Mutating a nanobody against a bacterial isomerase

Target, 5-carboxymethyl-2-hydroxymuconate isomerase from Parashewanella: MPHCIIEHSDDFNSSILVEAVFKGALTSRLFESQDIKVRAQPFSHYQVGFKRSAFIHVTLRMMSGRGYEQKVNLVQSVVEQLKGLNYDEVSITTEIQEIDERTYCKQLV

Starting binder, a 115-residue nanobody: QVQLQESGGGLVQAGGSLRLSCAASGSVSIDGFVTWYRQAPGKQREWVATMVPDGRTSYASSVEGRFTLSRDNAKNTVYLQMNSLKPEDTAVYYCNLLTEEGDYWGQGTQVTVSS

Computed backbone of the complex, before any changes:
């Protein structure tokens, strides 16, 4: 079940990014909609190159066990949704961090 | 069989208004993620607006304040009200519906704004 974490420069509306990443994760067809959790954190204090260029970075935390092709498709699906927003001069990066199931717990209350 | 149908496009003078409709048929409800995109000749398709399942809406900066999404669950339809239209709004407008069952696209409806 993925936790999708968006870290971005404060040039962007976080809600728009959250919607795009949720759509990207859902269209990968790896997850049930109720299991996809997306959140965003804007940063006003950062450095990218000499010009302080805009950035969007997505960390997709998910359980291990998926194949490389599935993971690549997930990353591509998320990146495509973010590219579809048509921002200029922004670095978009996405990575997967697998969760160790031995130390993971989920409770629905 | 699910069918997504856009309507309401046409020719309008700058400053005018149009209302686009995106209607779903078959067994699929319009209460998924409903997204409008547009594509002008020779340009990449661009995002315009999204309504999420709980009814919250978001808009591209180029249309915010002029375009408004609404949903009529009884008619299984989402509307895009487009006010204060400009020639740069000229494009084919596409409706996308994303649900747990699938990712559906309409055929597009032409909007032309004359100066």
């Amino acid at each position: 079940m993925p936790h999708c974490i968006i870290e971005h420069s404060d040039d962007f509306n976080s809600s728009i990014l959250v919607e795009a990443v949720f759509k990207g994760a859902l269209t990968s067809r790896l997850f049930e909609s109720q299991d996809i959790k997306v959140r965003a954190q804007p940063f006003s204090h950062y450095q990218v190159g000499f010009k302080r260029s805009a950035f969007i970075h997505v960390t997709l935390r998910m359980m291990s066990g998926r194949g490389y092709e599935q993971k690549v498709n997930l990353v591509q699906s998320v990146v495509e949704q973010l590219k579809g927003l048509n921002y200029d001069e922004v670095s978009i990066t996405t990575e997967i961090q697998e969760i160790d199931e031995r130390t993971y717990c989920k409770q629905l209350v | 069989q699910v069918q997504l149908q856009e309507s309401g496009g046409g020719l309008v003078q700058a400053g005018g208004s149009l209302r686009l409709s995106c209607a779903a048929s078959g067994s699929v409800s319009i209460d998924g993620f409903v997204t409008w995109y547009r594509q002008a000749p020779g340009k990449q398709r661009e995002w315009v607006a999204t309504m999420v399942p709980d009814g919250r809406t978001s808009y591209a900066s180029s249309v915010e304040g002029r375009f408004t999404l609404s949903r009529d669950n009884a008619k299984n339809t989402v509307y895009l009200q487009m006010n204060s239209l400009k020639p740069e709004d000229t494009a084919v407008y596409y409706c996308n519906l994303l649900t747990e069952e699938g990712d559906y696209w309409g055929q597009g409806t032409q909007v032309t704004v004359s100066s």

The site spans helical target residues, including E19, F22, K23, L26 and S33, and loop residues such as R29 and E32. At the start, the binder's CDR1 meets F22, CDR2 meets E19, and CDR3 runs from K23 to S33, while its framework touches I16, K23, L85 and N86. Numbering is sequential along each chain, without an antibody scheme.

All structures and binding effects here are computed, not measured in a laboratory. Each mutant is made from, and compared with, the best design so far, called the working design. Every mutation is in the binder.

1. What do F33L in CDR1 and E100D and D103E in CDR3 do together? Result: predicted affinity increases greatly, and this becomes the working design. L33 rests against target K23, where F33 rested against F22. The shorter D100 keeps the hydrogen bonds to target R29 and S33, adds one to the S33 backbone, and no longer crowds the like-charged E32. Position 103 stays peripheral, and binder G102 loses its backbone bond to R29. Position 100 may explain the gain, but no mutation is tested alone.

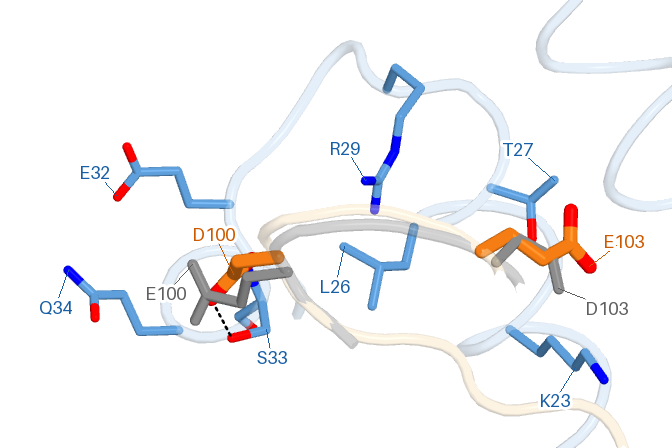
E100D and D103E near target R29, E32 and S33, with old side chains gray, new ones orange and target residues blue. Only one of the repeated predictions is pictured each time, with dashes for its possible hydrogen bonds; the text counts only contacts that most of the models share.

2. How do T99Y and E101G in CDR3 fare? Result: the calculation strongly disfavors them. T99 bonds to target R29 through its backbone, and E101 only grazes R29. The mutant has no reliable placement on the target, so its contacts cannot be read. Added bulk or added flexibility could each disturb the loop.

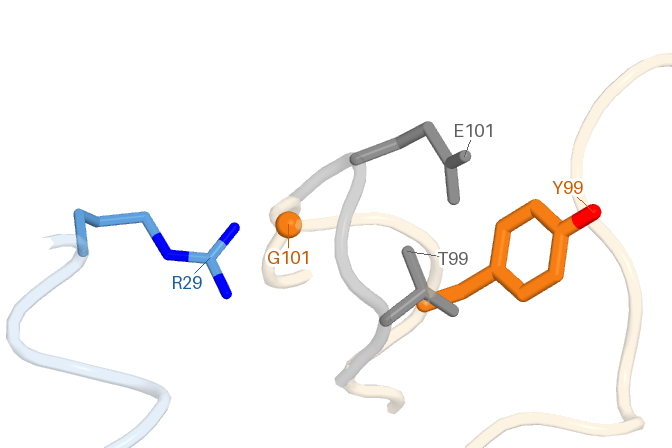
T99Y and E101G by target R29, overlaid on the earlier pose.

3. What if T99Y is paired with V52Y in CDR2? Result: predicted affinity decreases sharply. V52 lies against target E19, but with both tyrosines the binding geometry is uncertain. T99Y, shared with the previous mutant, is the natural suspect.

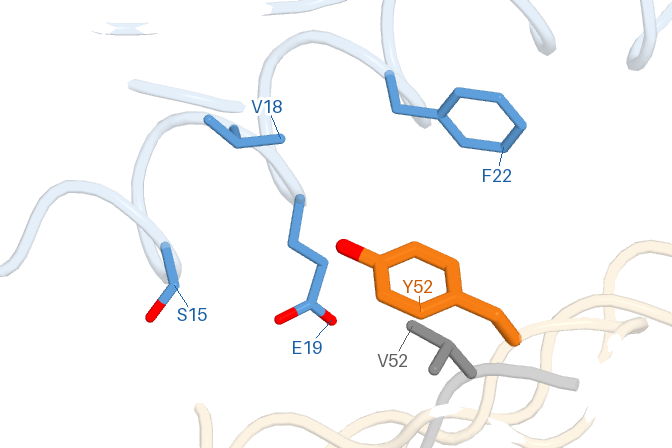
V52Y with target S15, V18, E19 and F22.

4. What about D31N in CDR1 along with V52Y and T99Y? Result: this is also expected to hurt badly. Binder D31 has no lasting contact with the target, and removing its charge does not restore a dependable complex.

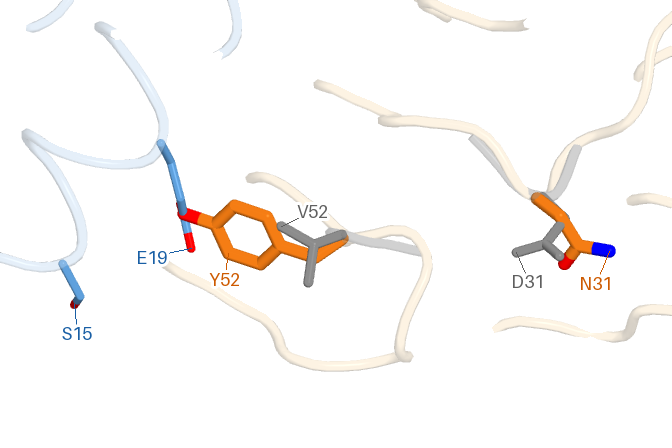
V52Y and D31N near target S15 and E19, overlaid on the earlier pose.

5. What does D100G do in CDR3? Result: it is heavily disfavored by the calculation, with no clear placement. D100 bonds to target R29 and to both the side chain and backbone of S33. Glycine removes the carboxylate and loosens the chain, probably costing the loop its hold on S33.

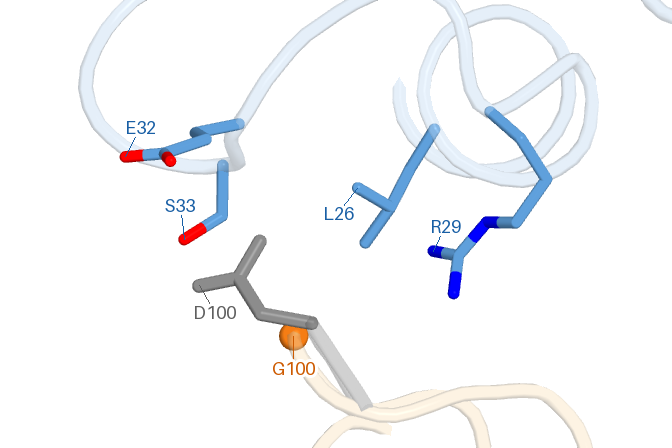
D100G with target R29, E32 and S33, overlaid on the earlier pose.

6. What does T99Y do alone? Result: predicted affinity decreases steeply, and the complex is again poorly defined. This mutation is thus enough to account for mutants 2 to 4, which say little about their other mutations. Since position 99 bonds to target R29 through its backbone, the large ring may interfere with the loop's shape.

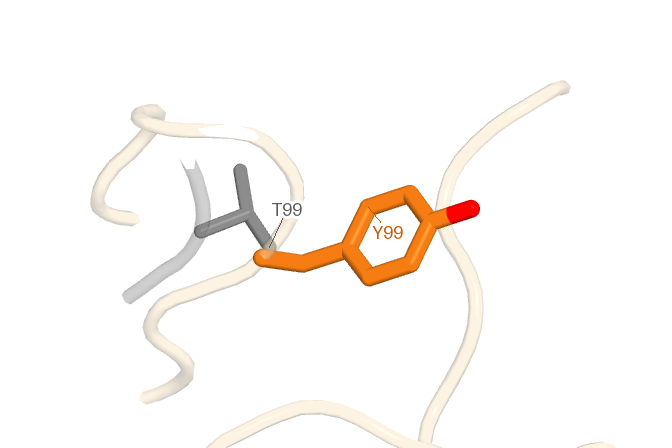
Close-up of T99Y, with no target residue near enough to draw.

7. How do N96D and E103V, at the two ends of CDR3, fare? Result: they are expected to hurt considerably. N96 hydrogen-bonds to target K23, while E103 only brushes K23 and T27. An aspartate beside a lysine might seem attractive, yet no trustworthy pose emerges, and the contacts do not show which mutation is responsible.

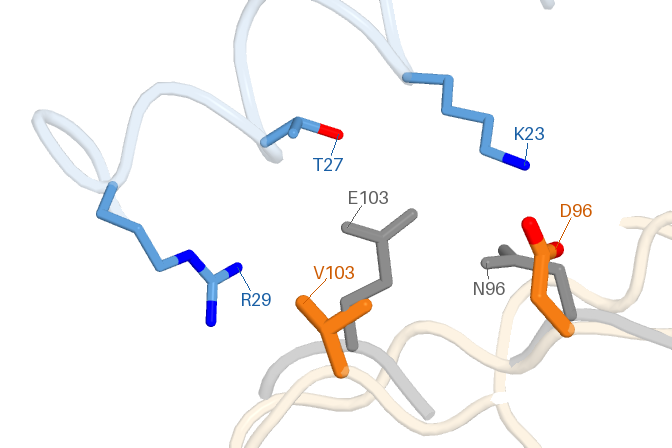
N96D and E103V near target K23, T27 and R29, overlaid on the earlier pose.

8. What happens with L33Q and D100Y? Result: the calculation strongly disfavors the pair and cannot place it reliably. Glutamine puts a polar group where leucine lay against target K23, and tyrosine replaces the compact acid bonded to S33 with a bulky ring. Either could be costly.

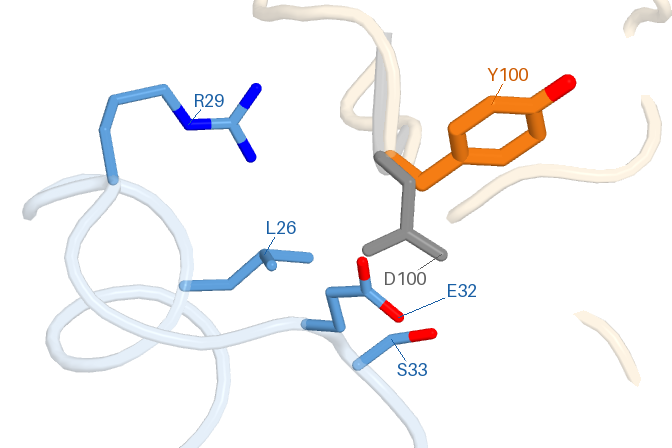
D100Y with target R29, E32 and S33, overlaid on the earlier pose.

9. What do T99G and G102E do in CDR3? Result: predicted affinity decreases greatly, leaving the pose unresolved. Both positions lie near target R29, which T99 bonds and G102 just touches. The loop gains a glycine in one place and loses one in another, and this mutant cannot separate the effects.

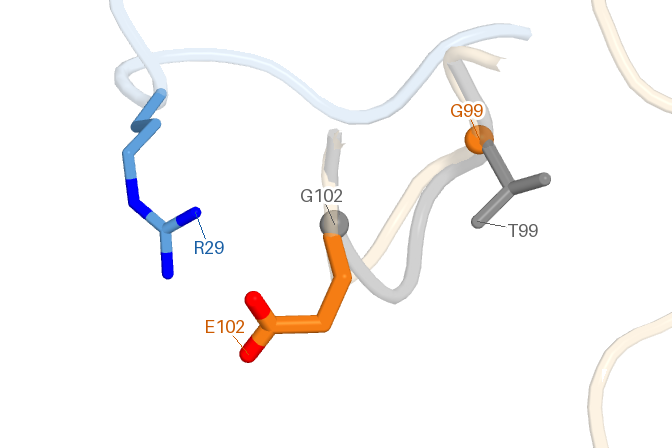
T99G and G102E beside target R29.

10. How does G32N in CDR1 combine with V52Y? Result: the pair is strongly favored by the calculation and enters the working design. Y52 lies against target E19, as valine did, and adds a hydrogen bond to it. Binder T50 now bonds to both E19 and K23, and L33 reaches F22, while binder Y37 and N96 lose their bonds to K23. Position 32 makes no stable contact before or after, so tyrosine is the likelier cause, though it is not isolated.

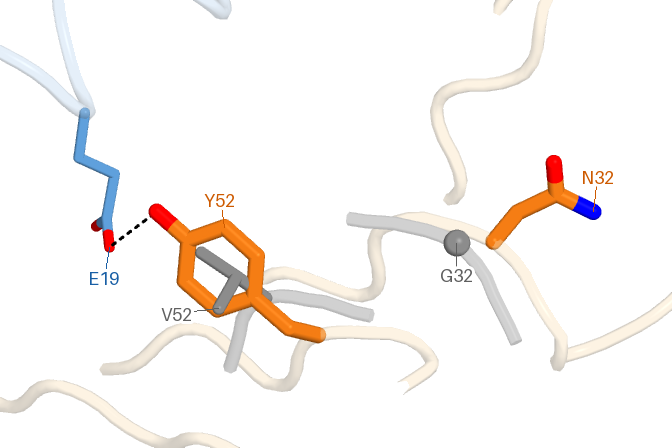
V52Y and G32N with target E19.

11. What about T50Y in CDR2 with G102S in CDR3? Result: predicted affinity decreases sharply. Y50 still touches target E19 but loses threonine's hydrogen bonds to E19 and K23. The Y52 bond to E19 and the L33 contact with F22 also go, while binder Y37 and N96 return to K23. S102, like glycine, only skims R29. The ring at 50 is probably too large to bridge the two charged residues.

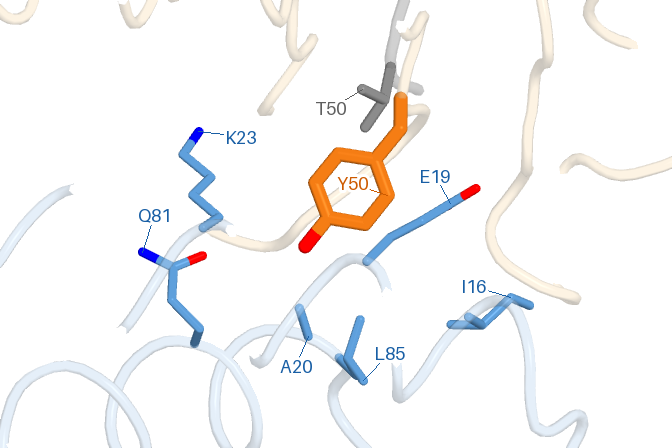
T50Y among target I16, E19, K23, Q81 and L85.

12. What do L33Q in CDR1 and L98V in CDR3 do? Result: they are expected to hurt a great deal, and no dependable pose is found. L33 covers target F22 and K23, and L98 covers K23 and L26. Making one more polar and the other shorter plausibly weakens the nonpolar packing along this helix.

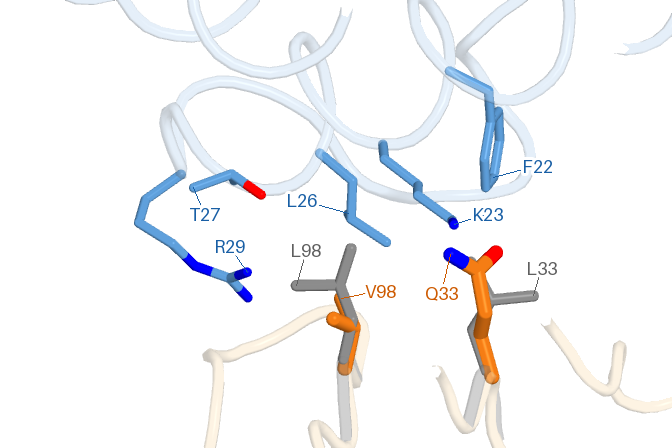
L98V and L33Q near target F22, K23 and L26, overlaid on the earlier pose.

13. What does T99G do alone? Result: predicted affinity increases, and the working design takes the mutation. The backbone bond to target R29 remains and no contact is added, so contacts do not explain the gain. With glycine ahead of threonine, and threonine far ahead of tyrosine, the loop appears to prefer little bulk here.

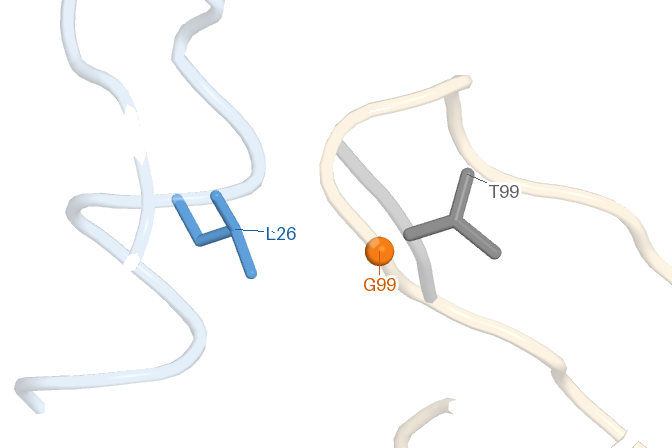
T99G near target L26.

14. How does Y52T fare in CDR2? Result: it is strongly disfavored by the calculation. Threonine keeps a hydroxyl but makes no sustained contact with target E19, presumably lacking the reach. Binder T50 also loses its bonds to E19 and K23, and binder Y37 and N96 bond to K23 again. This suggests that Y52 supports the whole arrangement seen in mutant 10.

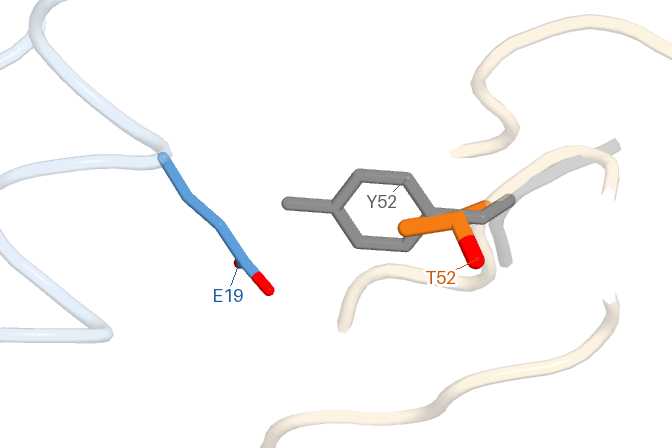
Y52T with target E19.

15. What is the effect of G102E alone? Result: predicted affinity decreases greatly, and the placement becomes uncertain. G102 hardly touches target R29, so it may matter mainly for the shape of CDR3, which a possible charge pair with R29 does not make up for. G102E is also the likely culprit in mutant 9.

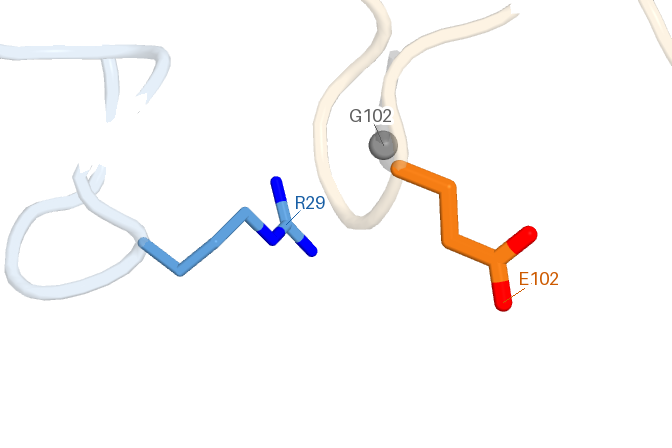
G102E beside target R29, overlaid on the earlier pose.

16. What do L98V, D100E and G102Y do together in CDR3? Result: the trio is expected to hurt severely and gives no reliable complex. It shortens the side chain on target K23 and L26, lengthens the acid at S33, and replaces the glycine near R29. The starting design holds a pose with E100, so that mutation alone need not be the cause.

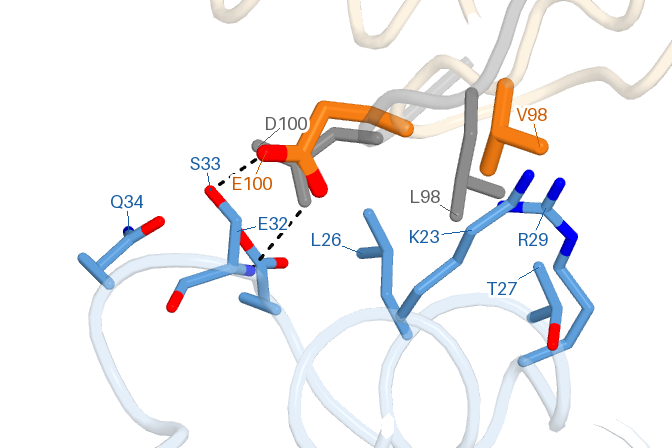
D100E and L98V with target K23, L26, R29, E32 and S33.

17. What happens with D100P? Result: the calculation heavily disfavors it and settles on no pose. D100 now sits close to target E32 again, yet removing that like charge brings no net benefit. Proline lacks both the carboxylate and a backbone NH, and restricts the chain, which probably disrupts bonding to R29 and S33.

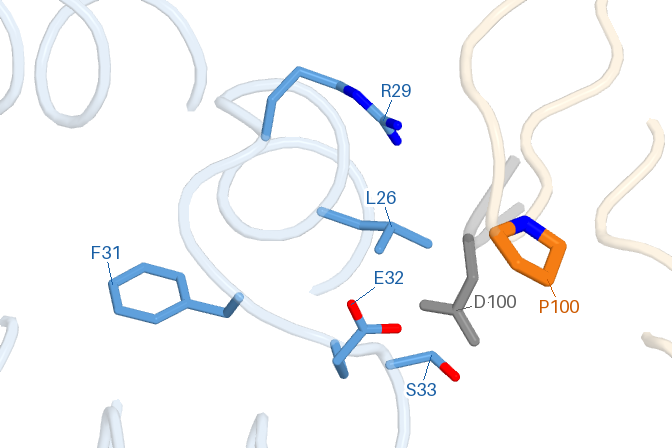
D100P with target R29, E32 and S33, overlaid on the earlier pose.

18. How do L98M and E103K in CDR3 fare? Result: predicted affinity decreases sharply, without a well-defined complex. Methionine is more flexible than the leucine on target K23 and L26. Lysine reverses a charge at the edge of T27, not far from the positive K23 and R29. Either change might be responsible.

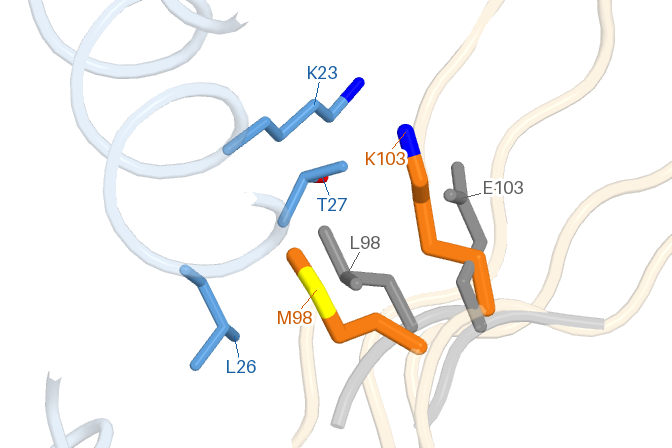
L98M and E103K near target K23, L26 and T27, overlaid on the earlier pose.

The best design overall is mutant 13, carrying G32N, F33L, V52Y, T99G, E100D and D103E. Its predicted affinity is far above that of the start, and its interface is modelled with confidence.

Final sequence: QVQLQESGGGLVQAGGSLRLSCAASGSVSIDNLVTWYRQAPGKQREWVATMYPDGRTSYASSVEGRFTLSRDNAKNTVYLQMNSLKPEDTAVYYCNLLGDEGEYWGQGTQVTVSS

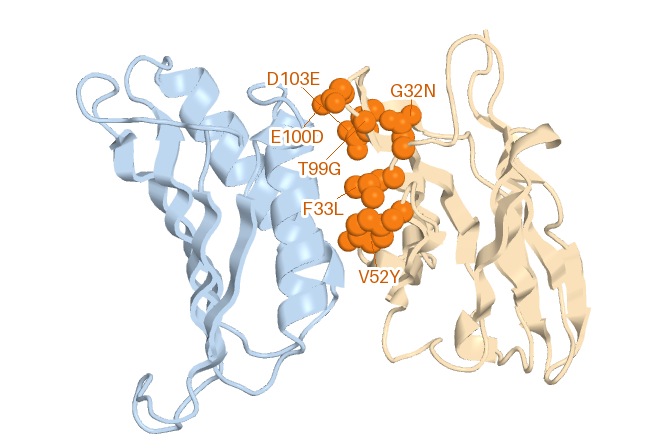
The final complex, target pale blue and binder pale orange, with side chains that differ from the start as orange spheres.

What does this target want? At its charged E19 and K23, the predictions favor hydroxyl groups with the right reach: binder Y52 and S58 bond to E19, T35 to K23, and the small T50 to both. They favor keeping binder L33 and L98 over the nonpolar surfaces of F22, K23 and L26, although these leucines are only changed alongside other mutations. In the framework, binder W47 lies on target I16 and L85 and bonds backbone to backbone with G84, while Y37 bonds to Q81 and E46 touches N86; these positions are untested.

At target R29 and S33, the predictions favor a compact CDR3, with G99 and D100 making backbone bonds to R29, the short acid bonding to S33, and glycine kept at 102. They argue against tyrosine at 99, glycine or proline at 100, glutamate at 102, shortening Y52 to threonine, and probably a bulky ring at 50.